The binder covers a helix and the loop that follows it on the surface of methylated-DNA--[protein]-cysteine S-methyltransferase from Dialister. It is a 63-residue minibinder that brings two helices to this patch. Nothing here comes from an assay: every structure and every effect on binding is a model's prediction.

Target sequence: MKKSCVIQVPCGKLKITATGTHIIRCDWVDDIVVPPSTLLLKKAVYQINEYFNRERKIFELPLEMKGSAFEESVWNIIASIPYGKTVSYSEIARKIGNSNAVRAVGNACGHNPISIIVPCHRVTAKNNNGGYTGGIHLKYALWDVEQIKGKGR

Starting binder sequence: MELTKEEKELLEFYIEYLGEEAKKLKRLVEVLRDPKSSPEEVEEEKEKFKNRVKNIIPYLKEI

Co-folded model of the target and the binder:
Amino acid sequence: MKKSCVIQVPCGKLKITATGTHIIRCDWVDDIVVPPSTLLLKKAVYQINEYFNRERKIFELPLEMKGSAFEESVWNIIASIPYGKTVSYSEIARKIGNSNAVRAVGNACGHNPISIIVPCHRVTAKNNNGGYTGGIHLKYALWDVEQIKGKGR
Amino acid sequence: MELTKEEKELLEFYIEYLGEEAKKLKRLVEVLRDPKSSPEEVEEEKEKFKNRVKNIIPYLKEI
Repeated sequence: MKKSCVIQVPCGKLKITATGTHIIRCDWVDDIVVPPSTLLLKKAVYQINEYFNRERKIFELPLEMKGSAFEESVWNIIASIPYGKTVSYSEIARKIGNSNAVRAVGNACGHNPISIIVPCHRVTAKNNNGGYTGGIHLKYALWDVEQIKGKGR
Repeated sequence: MELTKEEKELLEFYIEYLGEEAKKLKRLVEVLRDPKSSPEEVEEEKEKFKNRVKNIIPYLKEI
């Protein structure tokens, strides 16, 4: 059984969705605030609030991400990018064993089901800051939390 | 009288929460008491404390 909450963070609102055992989604939304109703959602909200307060660099939450085999391989690499660091789309493509898959890596990043916790905001293009689902201003807000400078900032 | 499973889990969450908040409050006190702390460091820790208080409000509304 899935439950969701909607919380306010400094740069927008997040809808967090969990099963009884795993976080499965975290989405940028414009919905009305809804408090966390389950213990797992309360834990997720607590850790996200610590992240925005620069008190947490690593999330300790059970995640379940469902997608194609390719998407899941991309998301697993993204999950390992350290706080405050960035990795390019082409570097991810190389790590998954297909250096020609740069566009497909970008598409997989855009399909990231669990924003912030799976840190696709830490992914860039080689020569620019890359895109972000929900808008580039959200990426830059997350970069400000993590003190990532980027290009032209 | 025995607690339900749900009551035990919620109590354990709040115990962990209070433990973490106590560590963060101790850090604030250490920064305030250390004469080597810069004004910027002091203000940063005060702001973090304010944000932690604001973040509690949604949980209080459940009561």

The target helix presents L39, K42, K43, Y46, N49, E50 and N53, with R54, E55 and E60 in loops. At the start, the binder's first helix runs from target L39 past Y46 to the acidic pair E50 and E55, while its second helix meets target K42, N49, N53 and E55. Each design is made from the parent, the best binder so far, and compared with it. Mutations always refer to binder residues.

The predicted binding outcome for E9->W/E21->K, relative to the parent, is a large loss. In the parent's first helix, E9 rests against target L39 and E21 hydrogen-bonds to target Y46. Tryptophan adds bulk at one site, and lysine removes a hydrogen-bond acceptor at the other. The variant has no reliable placement on the target, so its contacts cannot be read and either mutation could be responsible.

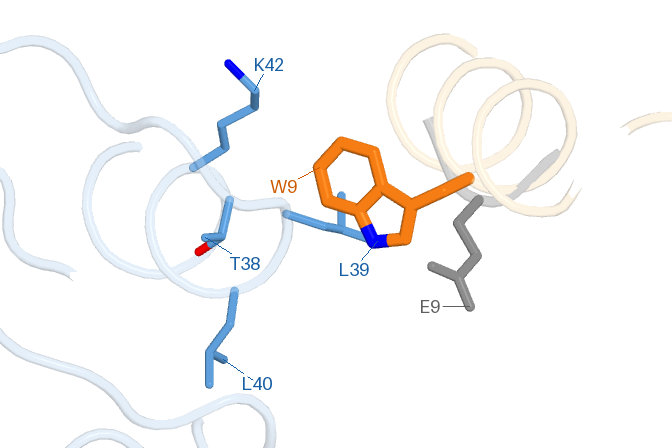
E9->W near target T38, L39, L40 and K42, overlaid on the parent's pose, with the old side chain gray, the new one orange and target residues blue. Here and below, any dashes link polar atoms that lie close in one sampled model; some don't hold up in repeat predictions, and the text doesn't count them.

Of the parent and the E21->D/K24->F variant, the better predicted binder is the parent, by far. Binder K24 hydrogen-bonds to target Y46 and forms salt bridges with target E50 and E55, which phenylalanine cannot do. Aspartate keeps the charge of E21 but has less reach toward that tyrosine. Weakening this polar cluster may be why the variant finds no dependable pose.

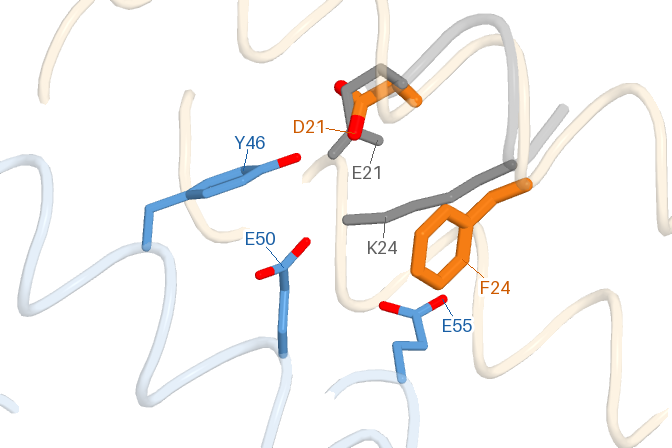
K24->F and E21->D, overlaid on the parent's pose, with target Y46, E50 and E55.

In terms of binding, E9->D/K48->Y/E62->L presumably makes the binder far inferior to the parent. On the second helix, K48 lies against target N53 with a backbone hydrogen bond, and E62 pairs with target K42. Leucine cannot keep that salt bridge, tyrosine removes a positive charge, and aspartate offers target L39 less surface. The resulting complex is too uncertain to separate these effects.

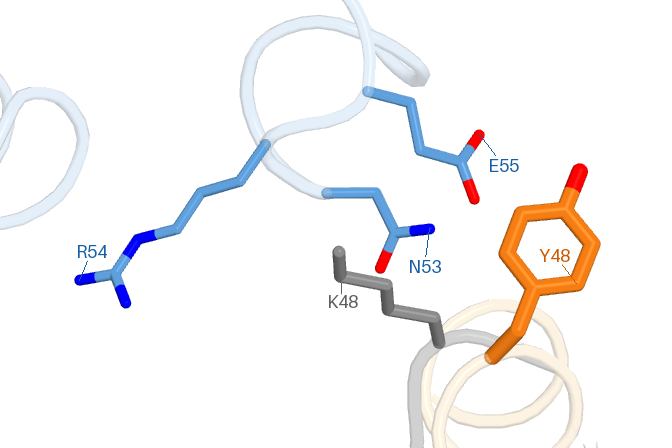
K48->Y beside target N53, R54 and E55.

The next change is E20->R/R52->N/Y59->R, and the computed outcome is a steep decline in binding. Binder E20 only grazes target Y46, but R52 forms a salt bridge with target E55, and Y59 lies on target K42 and hydrogen-bonds to its backbone. No credible pose remains. Plausibly, asparagine gives up a useful charge pair while arginine at 59 brings positive charge too near a lysine.

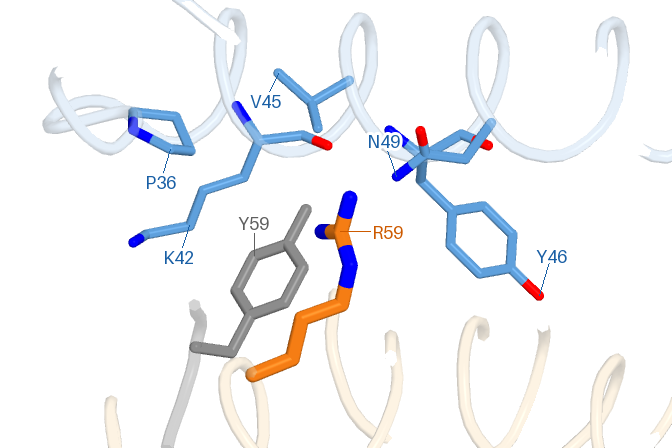
Y59->R, overlaid on the parent's pose, with target P36, K42, V45, Y46 and N49.

Within the binder, K24->P/N55->L/E62->L sharply decreases predicted affinity. Proline removes the lysine that ties the first helix to target Y46, E50 and E55, and it tends to disrupt helices. The salt bridge from E62 to target K42 is also forfeited. With no settled pose, there is little to learn about leucine in place of binder N55, which rests against target N49.

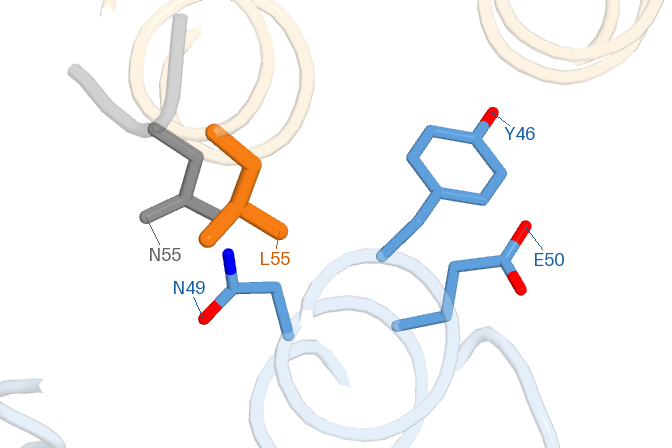
N55->L, overlaid on the parent's pose, with target Y46, N49 and E50.

Against the parent, the modelled outcome for Y17->I/E21->Y/N55->Q is a heavy loss of binding. Binder Y17 packs against target Y46 while E21 hydrogen-bonds to it, so this design alters both ways of holding that ring. It also lengthens the amide next to target N49. The variant cannot be placed reliably, perhaps because isoleucine and tyrosine reproduce neither the flat surface nor the carboxylate they replace.

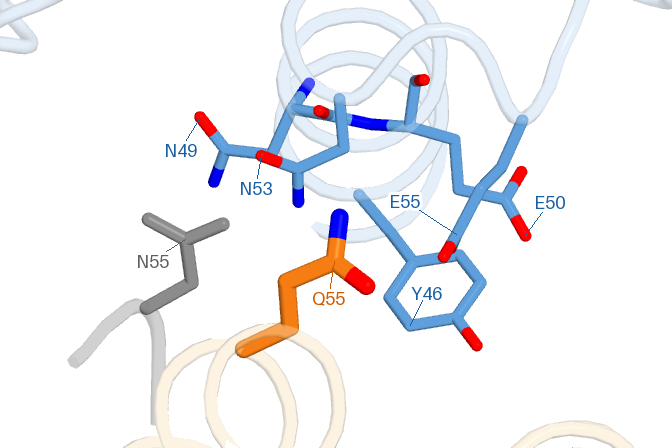
N55->Q with target Y46, N49, E50, N53 and E55.

Between the parent and R52->N/N55->S, the parent is expected to bind much better. Both mutations shorten side chains on the second helix. Asparagine lacks the charge and reach that R52 uses at target E55, and serine offers less surface to target N49. The pose becomes uncertain, as it did with the earlier R52->N, though again that mutation has company.

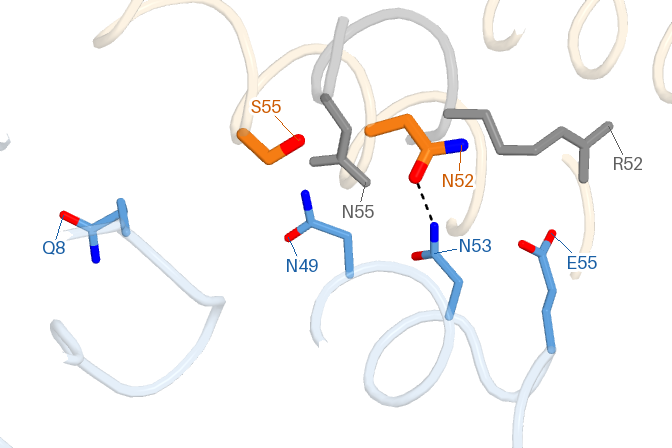
R52->N and N55->S with target Q8, N49, N53 and E55.

For binding, F13->M/K48->N/R52->K is predicted to leave the binder well below the parent. The ring of binder F13 sits against target L39, K42 and K43, whose lysine stems provide nonpolar surface. Methionine keeps the hydrophobicity without the shape, asparagine shortens the residue on target N53, and lysine keeps the charge facing target E55. Though these swaps look mild, together they yield no trustworthy pose.

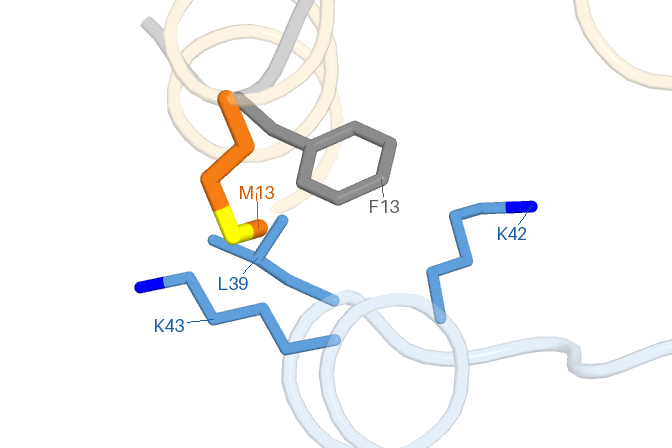
F13->M, overlaid on the parent's pose, with target L39, K42 and K43.

The binder next receives F13->Y/E21->D/N55->I, and predicted binding falls steeply. Tyrosine adds a hydroxyl to the ring beside target L39, aspartate shortens the hydrogen-bond partner of target Y46, and isoleucine puts a branched, nonpolar group by target N49. The placement is unreliable. E21->D has appeared in a poor design before, which raises suspicion without isolating it.

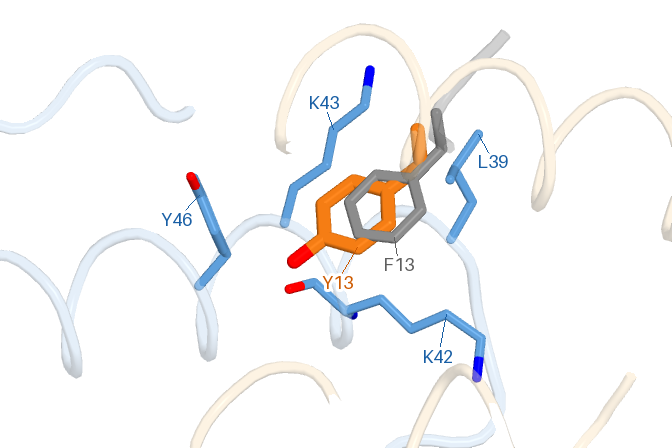
F13->Y, overlaid on the parent's pose, with target L39, K42, K43 and Y46.

The E9->M/Y17->L/R52->Y change greatly reduces the binder's computed affinity. Methionine would seem a reasonable neighbour for target L39, but leucine takes away the ring against target Y46, and tyrosine cannot replace the salt bridge from R52 to target E55. Either removal might account for the lack of a well-defined complex.

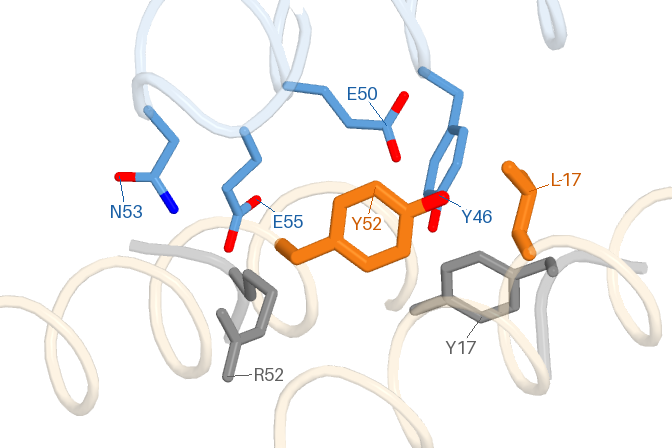
R52->Y and Y17->L, overlaid on the parent's pose, with target Y46, E50, N53 and E55.

With the parent as the reference, the predicted binding outcome for Y17->F/Y59->F is a gain. Each mutation removes a hydroxyl and keeps a ring. F17 still packs against target Y46. F59 gives up the hydrogen bond to the backbone of target K42, but stays on that residue and now meets Y46 too, while binder L10 loses its contact with K42. Better nonpolar packing around target Y46 may outweigh these losses, although the mutations cannot be credited separately. This design becomes the parent.

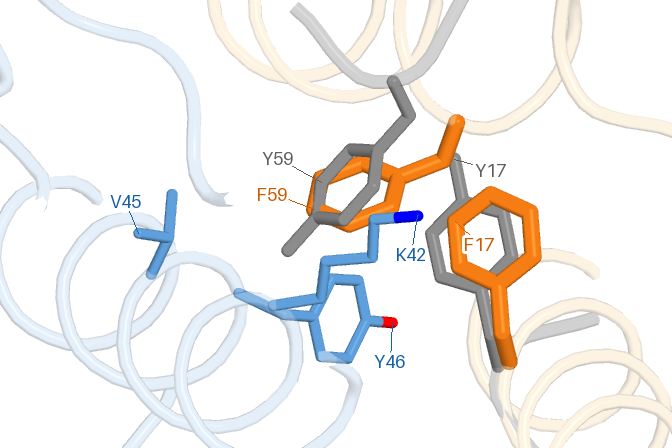
Y59->F and Y17->F with target K42, V45 and Y46, the old binder overlaid on the new pose.

Of the new parent and E44->P/K48->R, the model favors the parent as the better binder. Binder E44 forms a salt bridge with target R54, whereas proline makes no lasting contact and may strain the second helix. R48 keeps the same packing and backbone hydrogen bond at target N53 as the lysine. The contacts therefore point to the proline as the likelier cause.

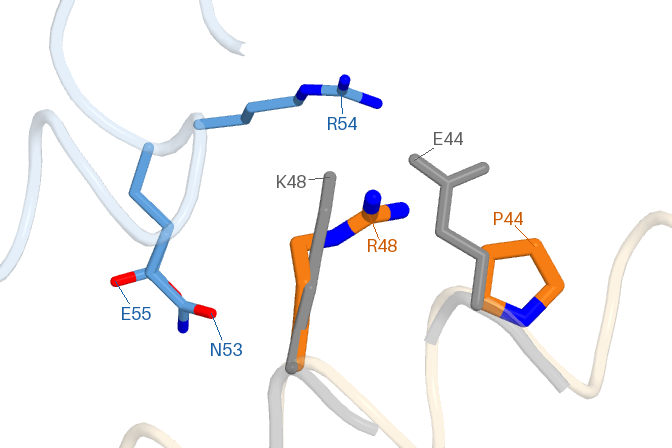
K48->R and E44->P with target N53, R54 and E55.

In terms of binding, K24->R/N55->Y is expected to make the binder superior to the parent. R24 retains the lysine's contacts with target Y46, E50 and E55 and adds a hydrogen bond to the E55 backbone, something a broad guanidinium group is well suited to. Where binder N55 touched only target N49, Y55 spreads across target Y46, N49, E50 and N53. Binder R27 also gains a salt bridge with target E55, while R52 stops packing against it but keeps its charge pair. Both mutations plausibly contribute, and both pass into the new parent.

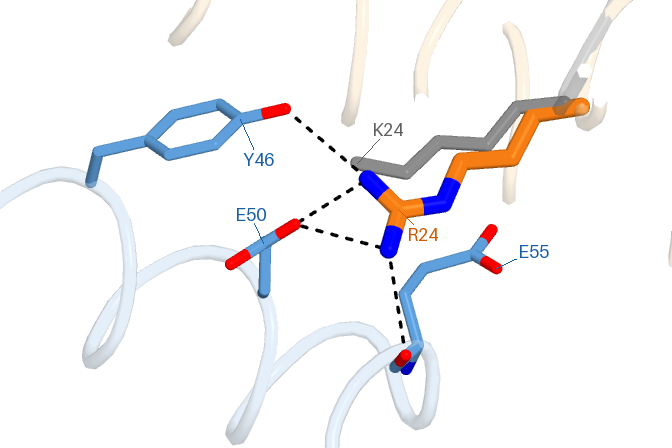
K24->R with target Y46, E50 and E55.

The change E21->D/R52->Q follows, and the modelled result is a severe decline in binding. In this parent, E21 hydrogen-bonds to target Y46 despite lying near the like charge of target E50. Aspartate keeps that charge with less reach, and glutamine cannot form the salt bridge from position 52 to target E55. The variant has no convincing pose, suggesting that the strengthened interface still depends on at least one of these residues.

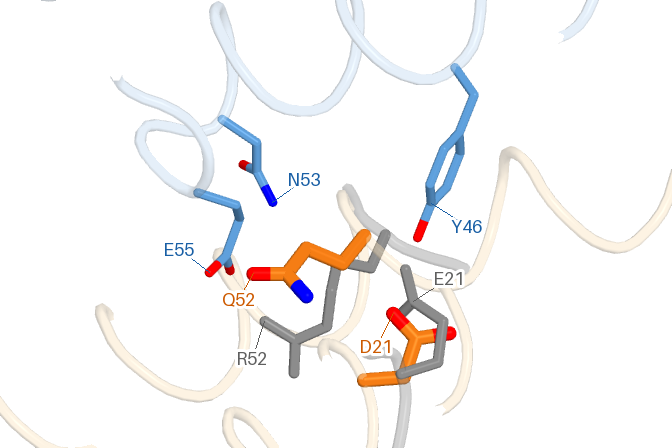
R52->Q and E21->D, overlaid on the parent's pose, with target Y46, N53 and E55.

Within the binder, L10->T/E20->I/K48->R increases predicted affinity. R48 keeps its hold on target N53 and this time also forms a salt bridge with target E55. T10, like the leucine, only brushes target L39. I20 lightly touches target Y46 and E50, and removes a negative charge near that acidic patch. Binder E16 now approaches target E60, a potentially repulsive pairing. The added salt bridge and the lost acid are plausible reasons for the gain, and all three mutations are carried forward.

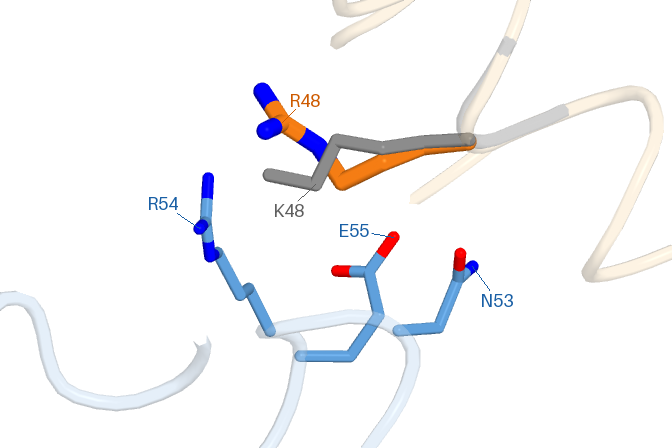
K48->R beside target N53, R54 and E55.

Compared with this parent, the computed binding outcome for E9->S/R52->Y is a large loss. Binder E9 now makes only glancing contact with target L39, whereas R52 still pairs with target E55. The variant has no dependable pose. Losing the arginine is the more natural explanation, but every design that alters position 9 has also fared badly, so serine is not cleared.

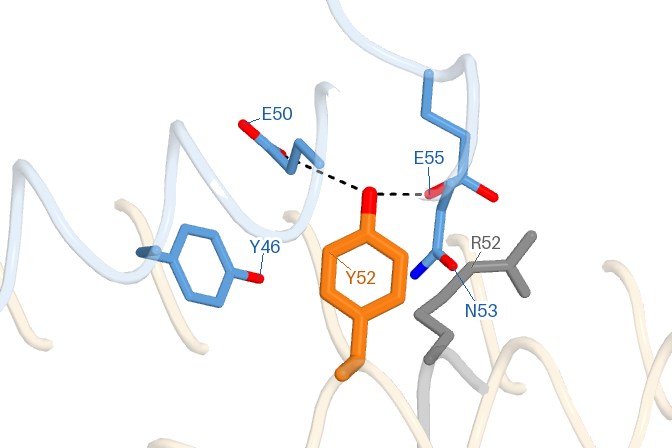
R52->Y with target Y46, E50, N53 and E55.

Of the parent and R24->K/Y55->F, the stronger predicted binder is the parent. F55 covers the same target residues as the tyrosine. K24 keeps the hydrogen bond to target Y46 and the salt bridges, but loses the packing on target E50 and the hydrogen bond to the target E55 backbone. Binder R27 and R48 also lose their salt bridges with that glutamate. This suggests that R24 helps organize the charged cluster, though a role for the Y55 hydroxyl remains possible.

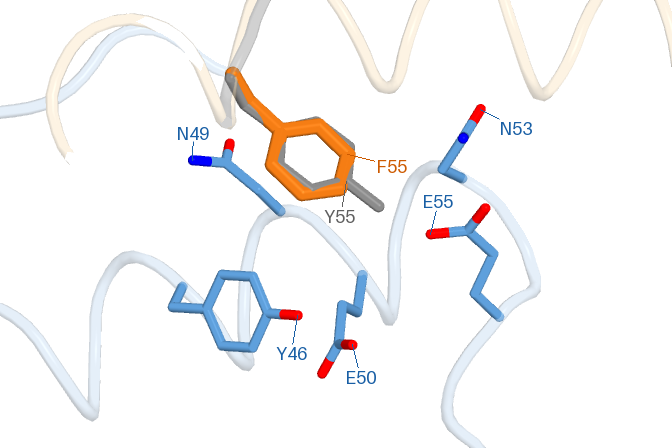
Y55->F with target Y46, N49, E50, N53 and E55.

For binding the target, F13->I/E21->I presumably leaves the binder far behind the parent. Isoleucine replaces both the ring against target L39 and K43 and the carboxylate that hydrogen-bonds to target Y46. No reliable complex emerges. Any relief from removing the like charge near target E50 is apparently too small to offset what the pair gives up.

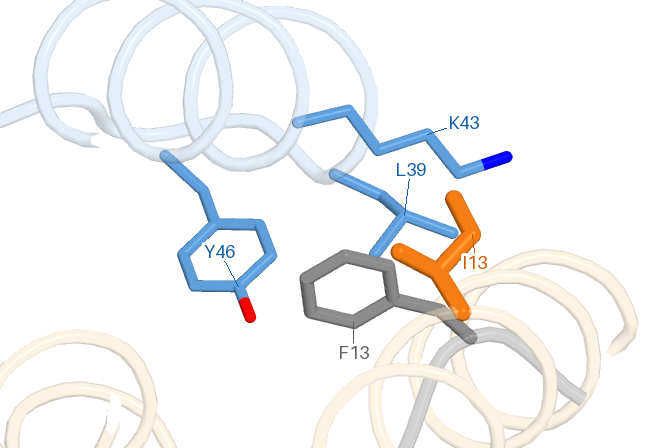
F13->I, overlaid on the parent's pose, with target L39, K43 and Y46.

The binder is changed by R24->K/R48->N/F59->L, and the predicted outcome is a sharp decline. The parent's R24 and R48 both engage target E55, and F59 lies against target K42 and Y46. The variant has no secure pose. Since an earlier design with R24->K kept its placement, the loss of charge at 48 or of the ring at 59 probably adds to the damage.

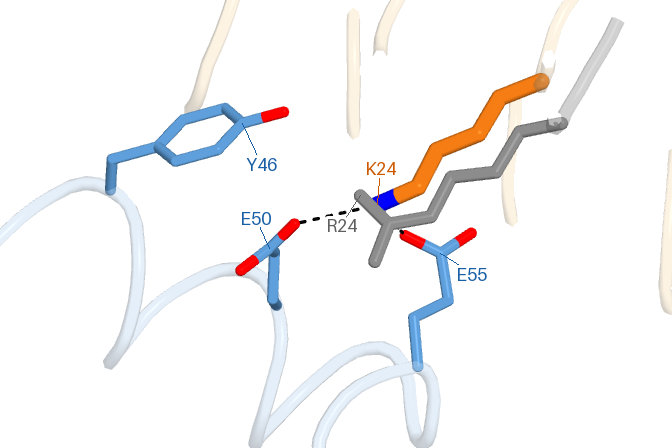
R24->K, overlaid on the parent's pose, with target Y46, E50 and E55.

The best design overall carries L10->T/Y17->F/E20->I/K24->R/K48->R/N55->Y/Y59->F. It is predicted to bind far better than the starting binder, and its modelled interface is well defined.

Final binder sequence: MELTKEEKETLEFYIEFLGIEAKRLKRLVEVLRDPKSSPEEVEEEKERFKNRVKYIIPFLKEI

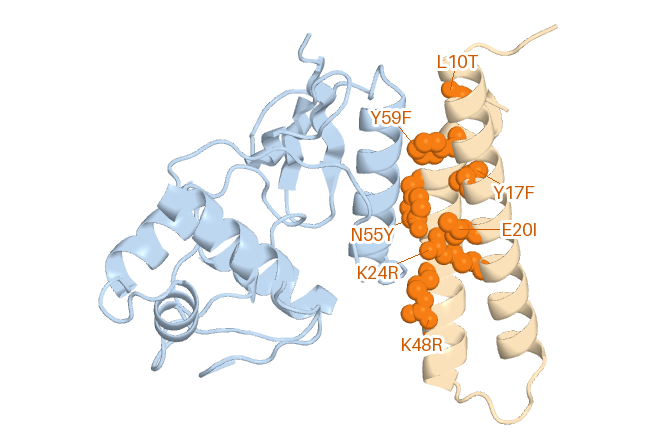
The whole final complex, with the target pale blue, the binder pale orange and side chains that differ from the start shown as orange spheres.

The predictions favor a binder that covers the target helix with aromatic rings and meets the following loop with positive charge. Target Y46 is the hub, with binder F17, Y55 and F59 packed against it and binder E21 and R24 hydrogen-bonded to it. Binder F13 covers target L39 and K43, and the large ring at binder position 55 extends over target N49, E50 and N53. Target E55 gathers arginines from binder positions 24, 27, 48 and 52, with R24 also reaching target E50 and the loop backbone. At the edges, binder N51 hydrogen-bonds to target N53, and binder E62 pairs with target K42.

The predictions weigh against trading the rings at binder positions 13, 17 and 59 for nonaromatic side chains, removing positive charge around target E55, or putting proline into either helix. Every design that replaces binder E9, F13, E21, R52 or E62 is predicted to bind far worse, even when the swap is conservative. Because mutations always come in groups, these positions are best treated as ones to preserve, without assuming that each is individually essential.